Mutating a nanobody against a YbhB/YbcL family protein

The target was a YbhB/YbcL family Raf kinase inhibitor-like protein from Actinomycetota, and the site was a surface built mostly from loops. All structures and outcomes here are predictions, with no experimental measurements behind them.

Target sequence: MDLSSTSITPGSYIAMTHAEPGVGGQNISPELSWTPGPEGTASYTITCFDPDAPTGSGWWHWVVTDIPAEVTSLAEGADLPDGARSWTNDYGYSGWGGPWPPPGPAHHYEFRVFAVGVPRLDVPDDASCASARLTLSFNTLAEAGFTALFANPAS

Starting nanobody sequence: QVQLQESGGGLVQAGGSLRLSCAASGRTSSLGAMGWFRQAPGKEREFVAAVRGGIGGGYNADSVKGRFTISRDNAKNTVSLQMNSLKPEDTAVYYCAAARSGTVKIELYKYWGQGTQVTVSS

Numbering runs sequentially along each chain, not by an antibody scheme. In the starting nanobody's CDR2 loop, R52 formed a salt bridge with target E20 and lay against target P21 and Y93. Binder I55 rested on target W59 and Y91, and binder Y59 on target P21. CDR3 ran along target Q26, N27 and I28 and reached target G77 and D79. Each step was compared with the parent, the best design up to that point.

Step 1, R52K+G54H+L108I, gave a large predicted loss. Besides replacing the arginine paired with target E20, it altered a glycine beside target Y91 and G92 and a leucine on target I28 and G77. Lysine keeps arginine's charge but lacks its flat, hydrogen-bonding head, which may have mattered. The variant could not be placed reliably, so its contacts were unknown.

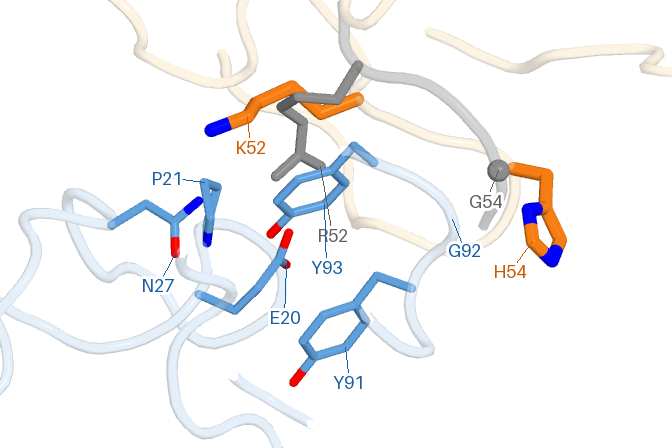
R52K and G54H near target E20, P21, Y91 and Y93, with old side chains in gray, new ones in orange and target residues in blue. These views use one predicted model apiece and draw its polar contacts as dashes; only those that persist from model to model count as bonds in the text.

Step 2, G32D+G53Q+R100S, was predicted to destabilize the complex. Both binder glycines had grazed the target around Y93, while binder R100 brushed target D79 and S94. No dependable pose emerged, so crowding at the glycine positions is only a possible cause.

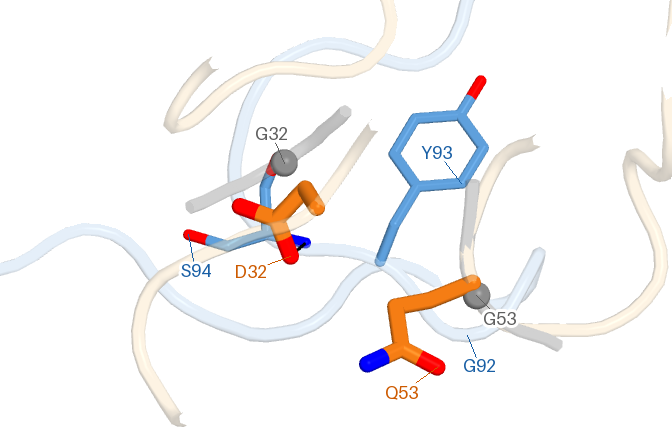
G32D and G53Q beside target G92, Y93 and S94.

Step 3, G54W+R100K, brought a predicted loss. It kept the positive charge near target D79 but put a bulky indole where glycine had skimmed target Y91 and G92. The loop may need glycine's small size or flexibility, though the variant's placement was too uncertain to tell.

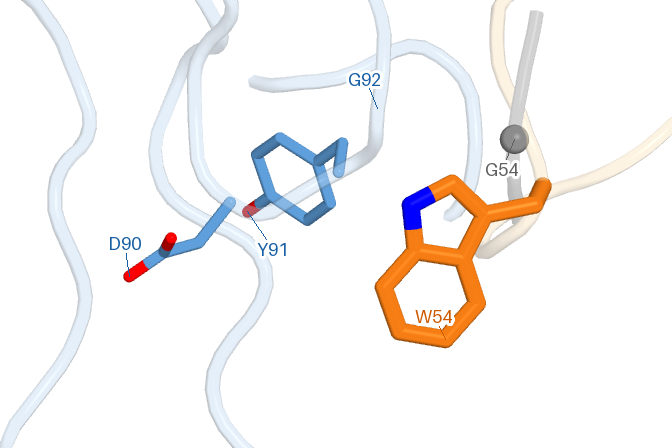
G54W beside target D90, Y91 and G92.

Step 4, R52H+I55M+S101T, was predicted to destabilize the complex greatly. Histidine is shorter than arginine and mostly neutral, a poor substitute opposite target E20. Methionine is more flexible than the isoleucine that had rested on target W59 and Y91. Without a trustworthy pose, neither explanation could be checked.

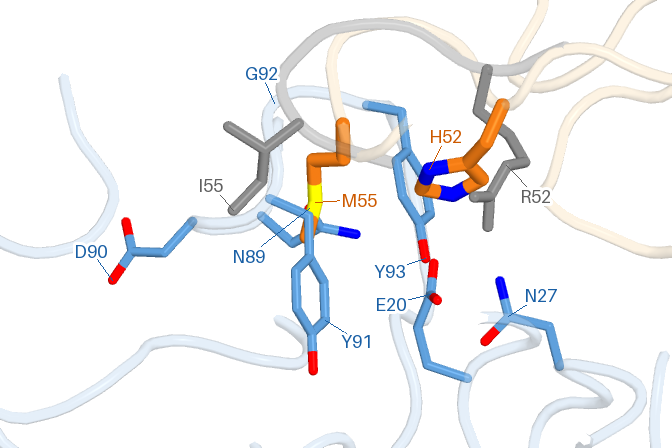
R52H and I55M, overlaid on the parent's pose, near target E20, Y91 and Y93.

Step 5, G56S+S101D, produced a large predicted loss. It added a hydroxyl near target E20, Y91 and Y93 and a negative charge near target S94. Polar groups are costly to bury without partners, but the old contacts were faint and the new ones unresolved, leaving the loss unexplained.

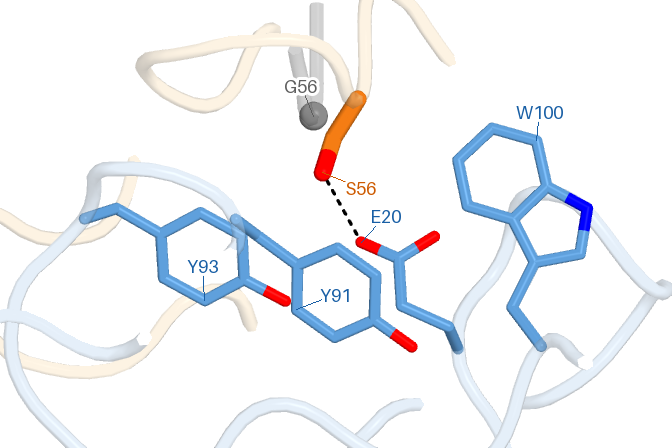
G56S among target E20, Y91, Y93 and W100.

In step 6, R52Y+G102H+K110H led to a large predicted loss. It removed positive charges facing target E20 and D79 and enlarged the glycine whose backbone hydrogen-bonded to target N27. Poorer charge matching is a plausible cause, although no clear binding arrangement was found.

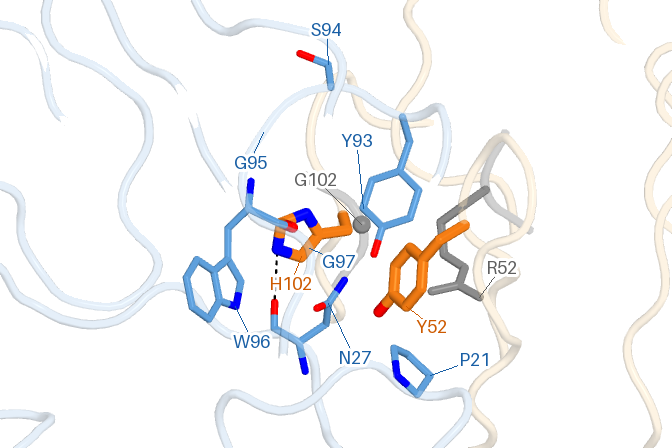
R52Y and G102H near target P21, N27 and Y93.

Step 7, G32K+R100K, was predicted to destabilize the complex severely. Binder G32, in CDR1, had lightly touched target Y93 and S94, where a long lysine may not fit. The pose was uncertain, and R100K, never tried alone, could have contributed.

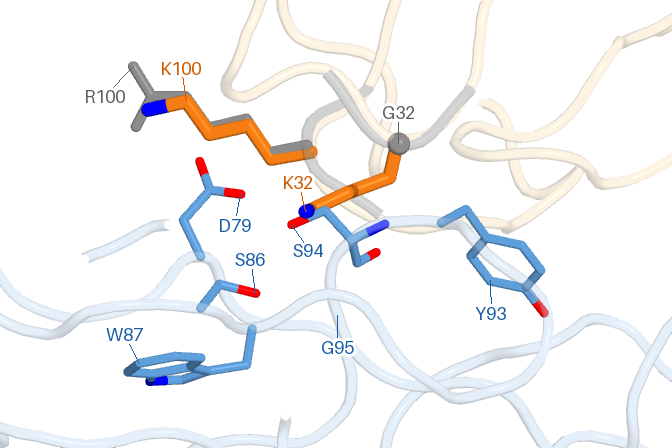
G32K and R100K, overlaid on the parent's pose, near target D79, Y93 and S94.

Step 8, Y59K+R100G+K110P, resulted in a large predicted loss. The binder gave up an aromatic ring on target P21 and basic side chains near target D79, and had no reliable pose. Introducing glycine and proline may also have reshaped CDR3.

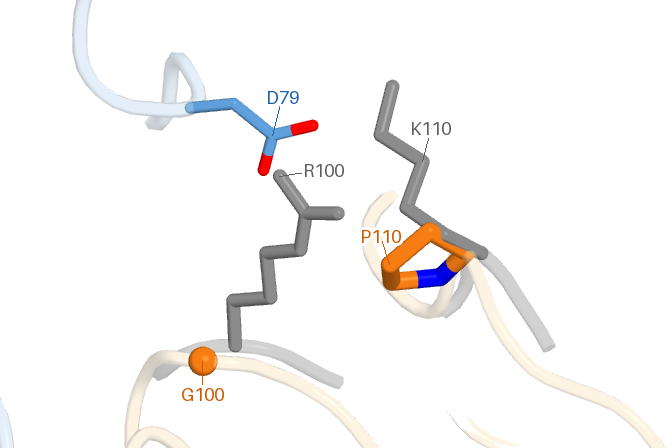
R100G and K110P beside target D79.

For step 9, G32N+G54D+S101D, the predicted loss was large. The original small residues had bordered the target stretch from Y91 to S94. Added aspartates might be unwelcome near target acids such as D90, but the variant's contacts could not be established.

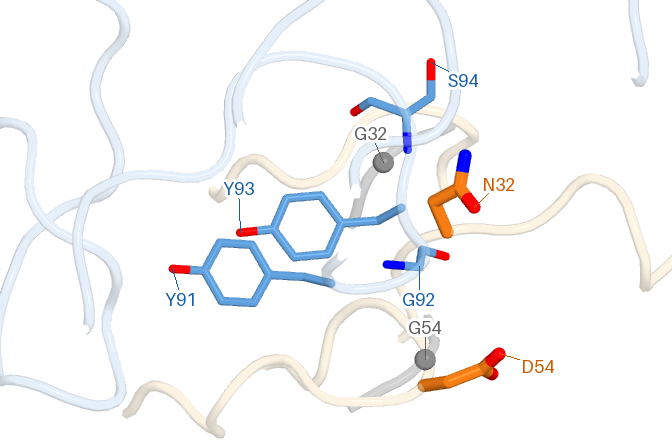
G32N and G54D along target Y91, G92, Y93 and S94.

Step 10, G32L+R52I+Y59W, was predicted to destabilize the complex greatly. Isoleucine cannot form the salt bridge to target E20, and the other mutations added bulk near target Y93 and P21. The pose was again unresolved, so these effects remained conjecture.

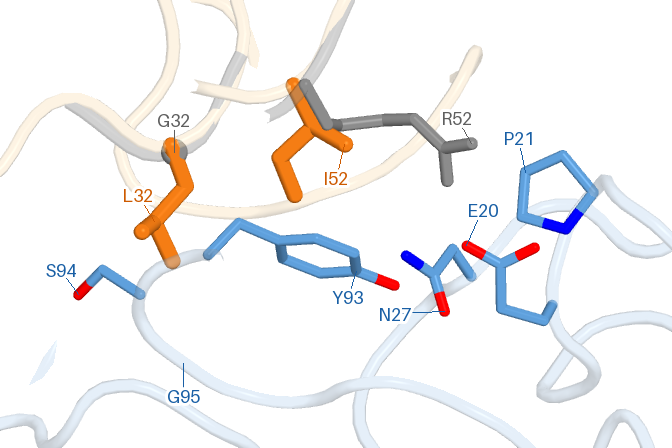
R52I and G32L, overlaid on the parent's pose, near target E20, P21, Y93 and S94.

Step 11, L31I+G53D, left predicted stability about unchanged. Binder D53 grazed target Y91, G92 and Y93 as glycine had, so this position could accept a side chain. Binder residue 31 lost its light touch on target S94, and binder K110 no longer lay against target D79. The starting design remained the parent.

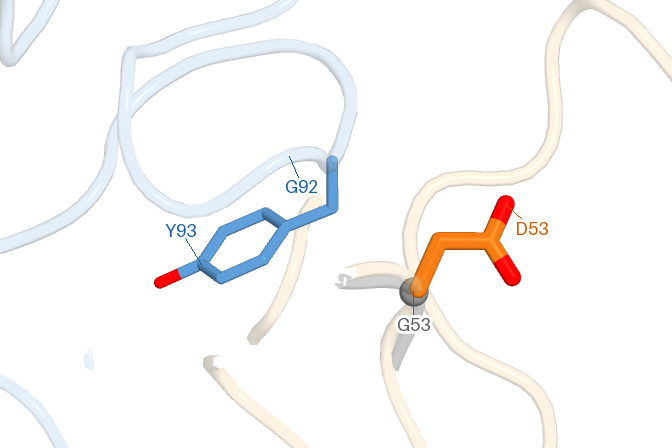
G53D beside target G92 and Y93.

Step 12, G56A+V104I, gave a predicted gain. Binder A56 sat against target Y93, which glycine had only brushed. Binder I104 kept valine's packing and backbone hydrogen bond with target Q26 and also reached target P21. Each mutation added a single carbon, plausibly filling a small gap beside a ring, though their contributions could not be separated. This variant became the parent.

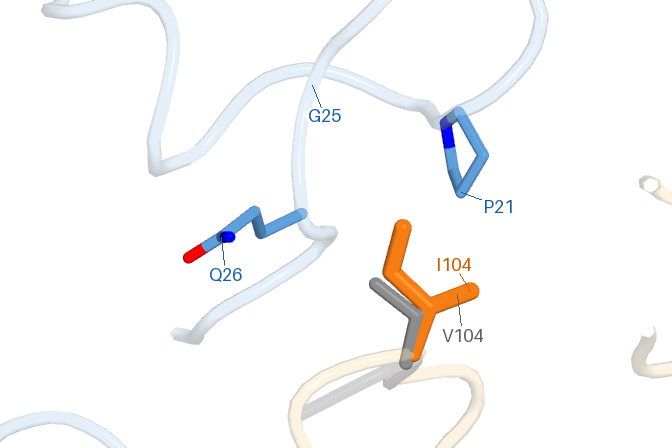
V104I beside target P21, G25 and Q26.

Step 13, G102F+K105I, was predicted to destabilize the complex strongly. In the parent, binder G102 hydrogen-bonded through its backbone to target N27, and binder K105 lay on target I28. Either the added ring or the exchange of a long, charged chain for a branched one could have been responsible, and there was no credible pose to distinguish them.

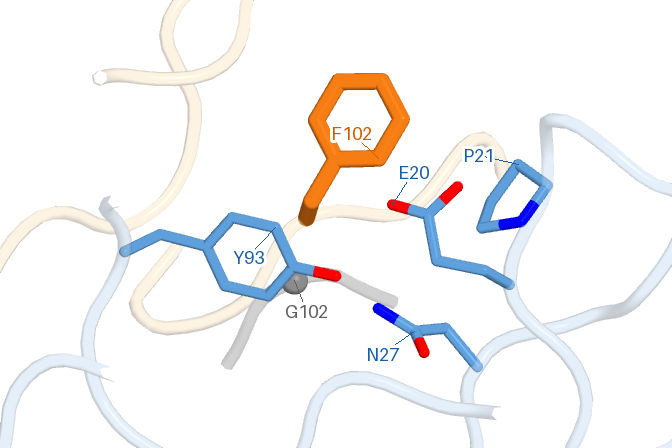
G102F near target E20, P21, N27 and Y93.

Step 14, G53S+I55A+I104V, brought a large predicted loss. Binder A55 merely grazed target G92, having lost isoleucine's packing on target W59 and Y91 and its backbone hydrogen bond to the latter. Binder A56 also came away from target Y93. Meanwhile, binder V104 kept its contacts with target P21 and Q26, and binder S53 stayed peripheral. This suggests that shortening I55 removed a hydrophobic anchor for CDR2, although that mutation was not isolated.

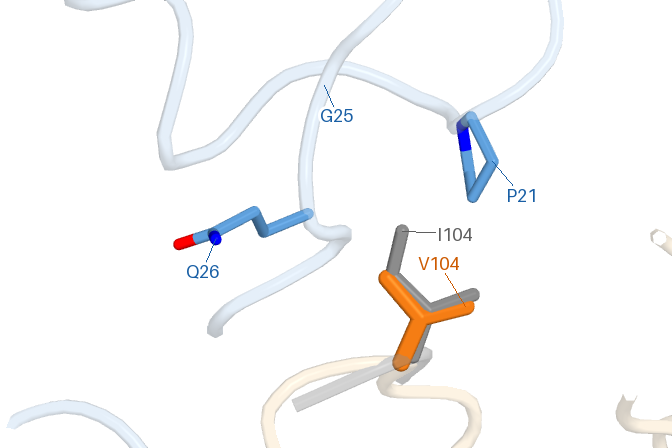
I104V beside target P21, G25 and Q26.

Step 15, R52K+G102F+K105I, was predicted to destabilize the complex severely. It repeated step 13's mutations and also changed the arginine paired with target E20. The variant could not be positioned confidently, and since the other two mutations had already fared badly together, it revealed little about R52K.

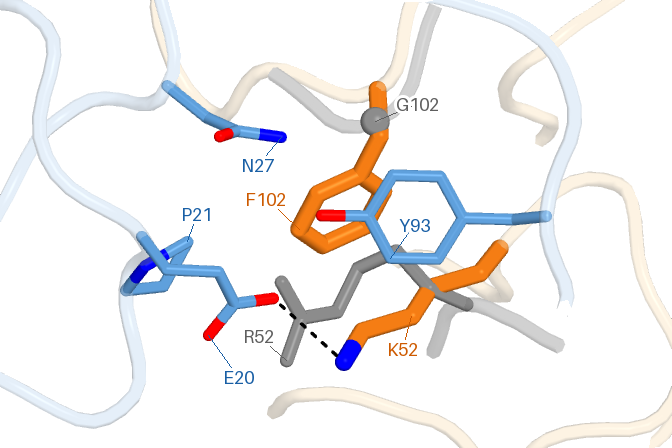
G102F and R52K near target E20, P21, N27 and Y93.

Step 16, G58P+S101Q+G102F, was predicted to stabilize the complex. Binder F102 kept the backbone hydrogen bond to target N27 and settled against target P21, N27 and Y93, where proline and tyrosine rings make natural partners for phenylalanine. Whereas serine had only skimmed target S94, the longer binder Q101 hydrogen-bonded to the backbone of target G77 and A78. Binder P58 made no lasting target contact, though it may have stiffened CDR2. The contrast with steps 13 and 15 suggests that K105I was harmful there, or that F102 needed its new companions. All three mutations passed into the new parent.

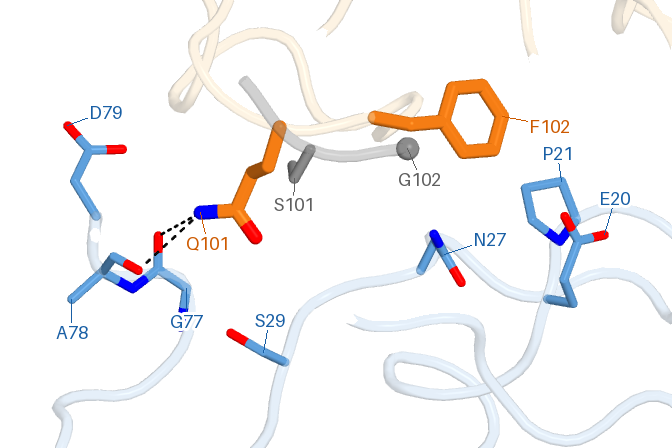
G102F and S101Q near target P21, N27, G77 and A78.

Step 17, G54L+F102L+T103L, gave a large predicted loss. It removed the ring lying on target P21 and Y93 and the hydroxyl bonded to the backbone of target Q26, and it enlarged the glycine beside target Y91. No reliable pose remained, but leucine can supply neither a flat face nor a side-chain hydrogen bond, which may account for the result.

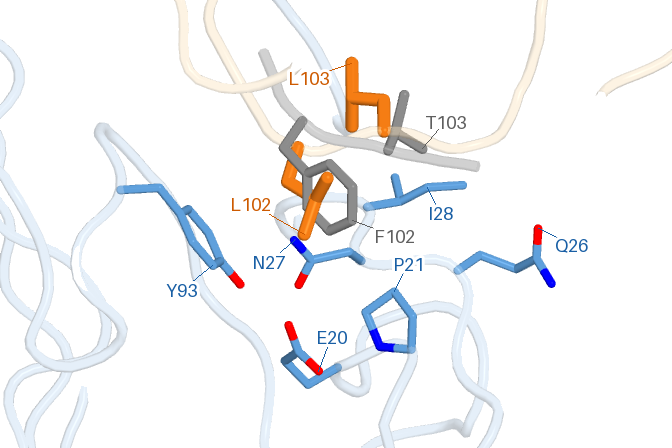
F102L and T103L near target P21, Q26, N27 and Y93.

The best design was that of step 16, carrying G56A+G58P+S101Q+G102F+V104I. It showed a large predicted gain over the start, with an interface modelled at moderate confidence. In that model, binder R100 and K110 both formed salt bridges with target D79.

Final nanobody sequence: QVQLQESGGGLVQAGGSLRLSCAASGRTSSLGAMGWFRQAPGKEREFVAAVRGGIAGPYNADSVKGRFTISRDNAKNTVSLQMNSLKPEDTAVYYCAAARQFTIKIELYKYWGQGTQVTVSS

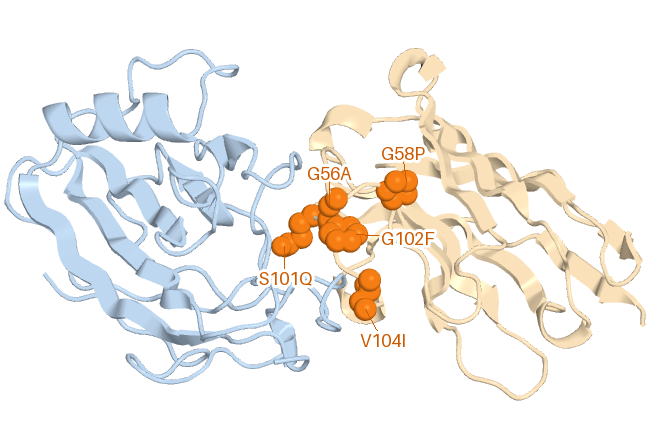
The whole final complex, with the target in pale blue, the binder in pale orange and side chains that differ from the start as orange spheres.

For this target, the predictions favor a CDR2 with arginine at 52 to pair with target E20, a substantial hydrophobe such as isoleucine at 55 on target W59 and Y91, a small alanine at 56 on target Y93, and tyrosine at 59 on target P21. In CDR3, they favor phenylalanine at 102 and isoleucine at 104 around target P21, with glutamine at 101 and threonine at 103 bonding to the target's backbone. They also favor keeping lysine at 105 on target I28 and basic residues at 100 and 110 facing target D79.

The predictions weigh against replacing binder R52 or K105, shortening binder I55, or adding side chains at binder G32 and G54. Because every mutation was tried alongside others, these preferences are inferred from combinations.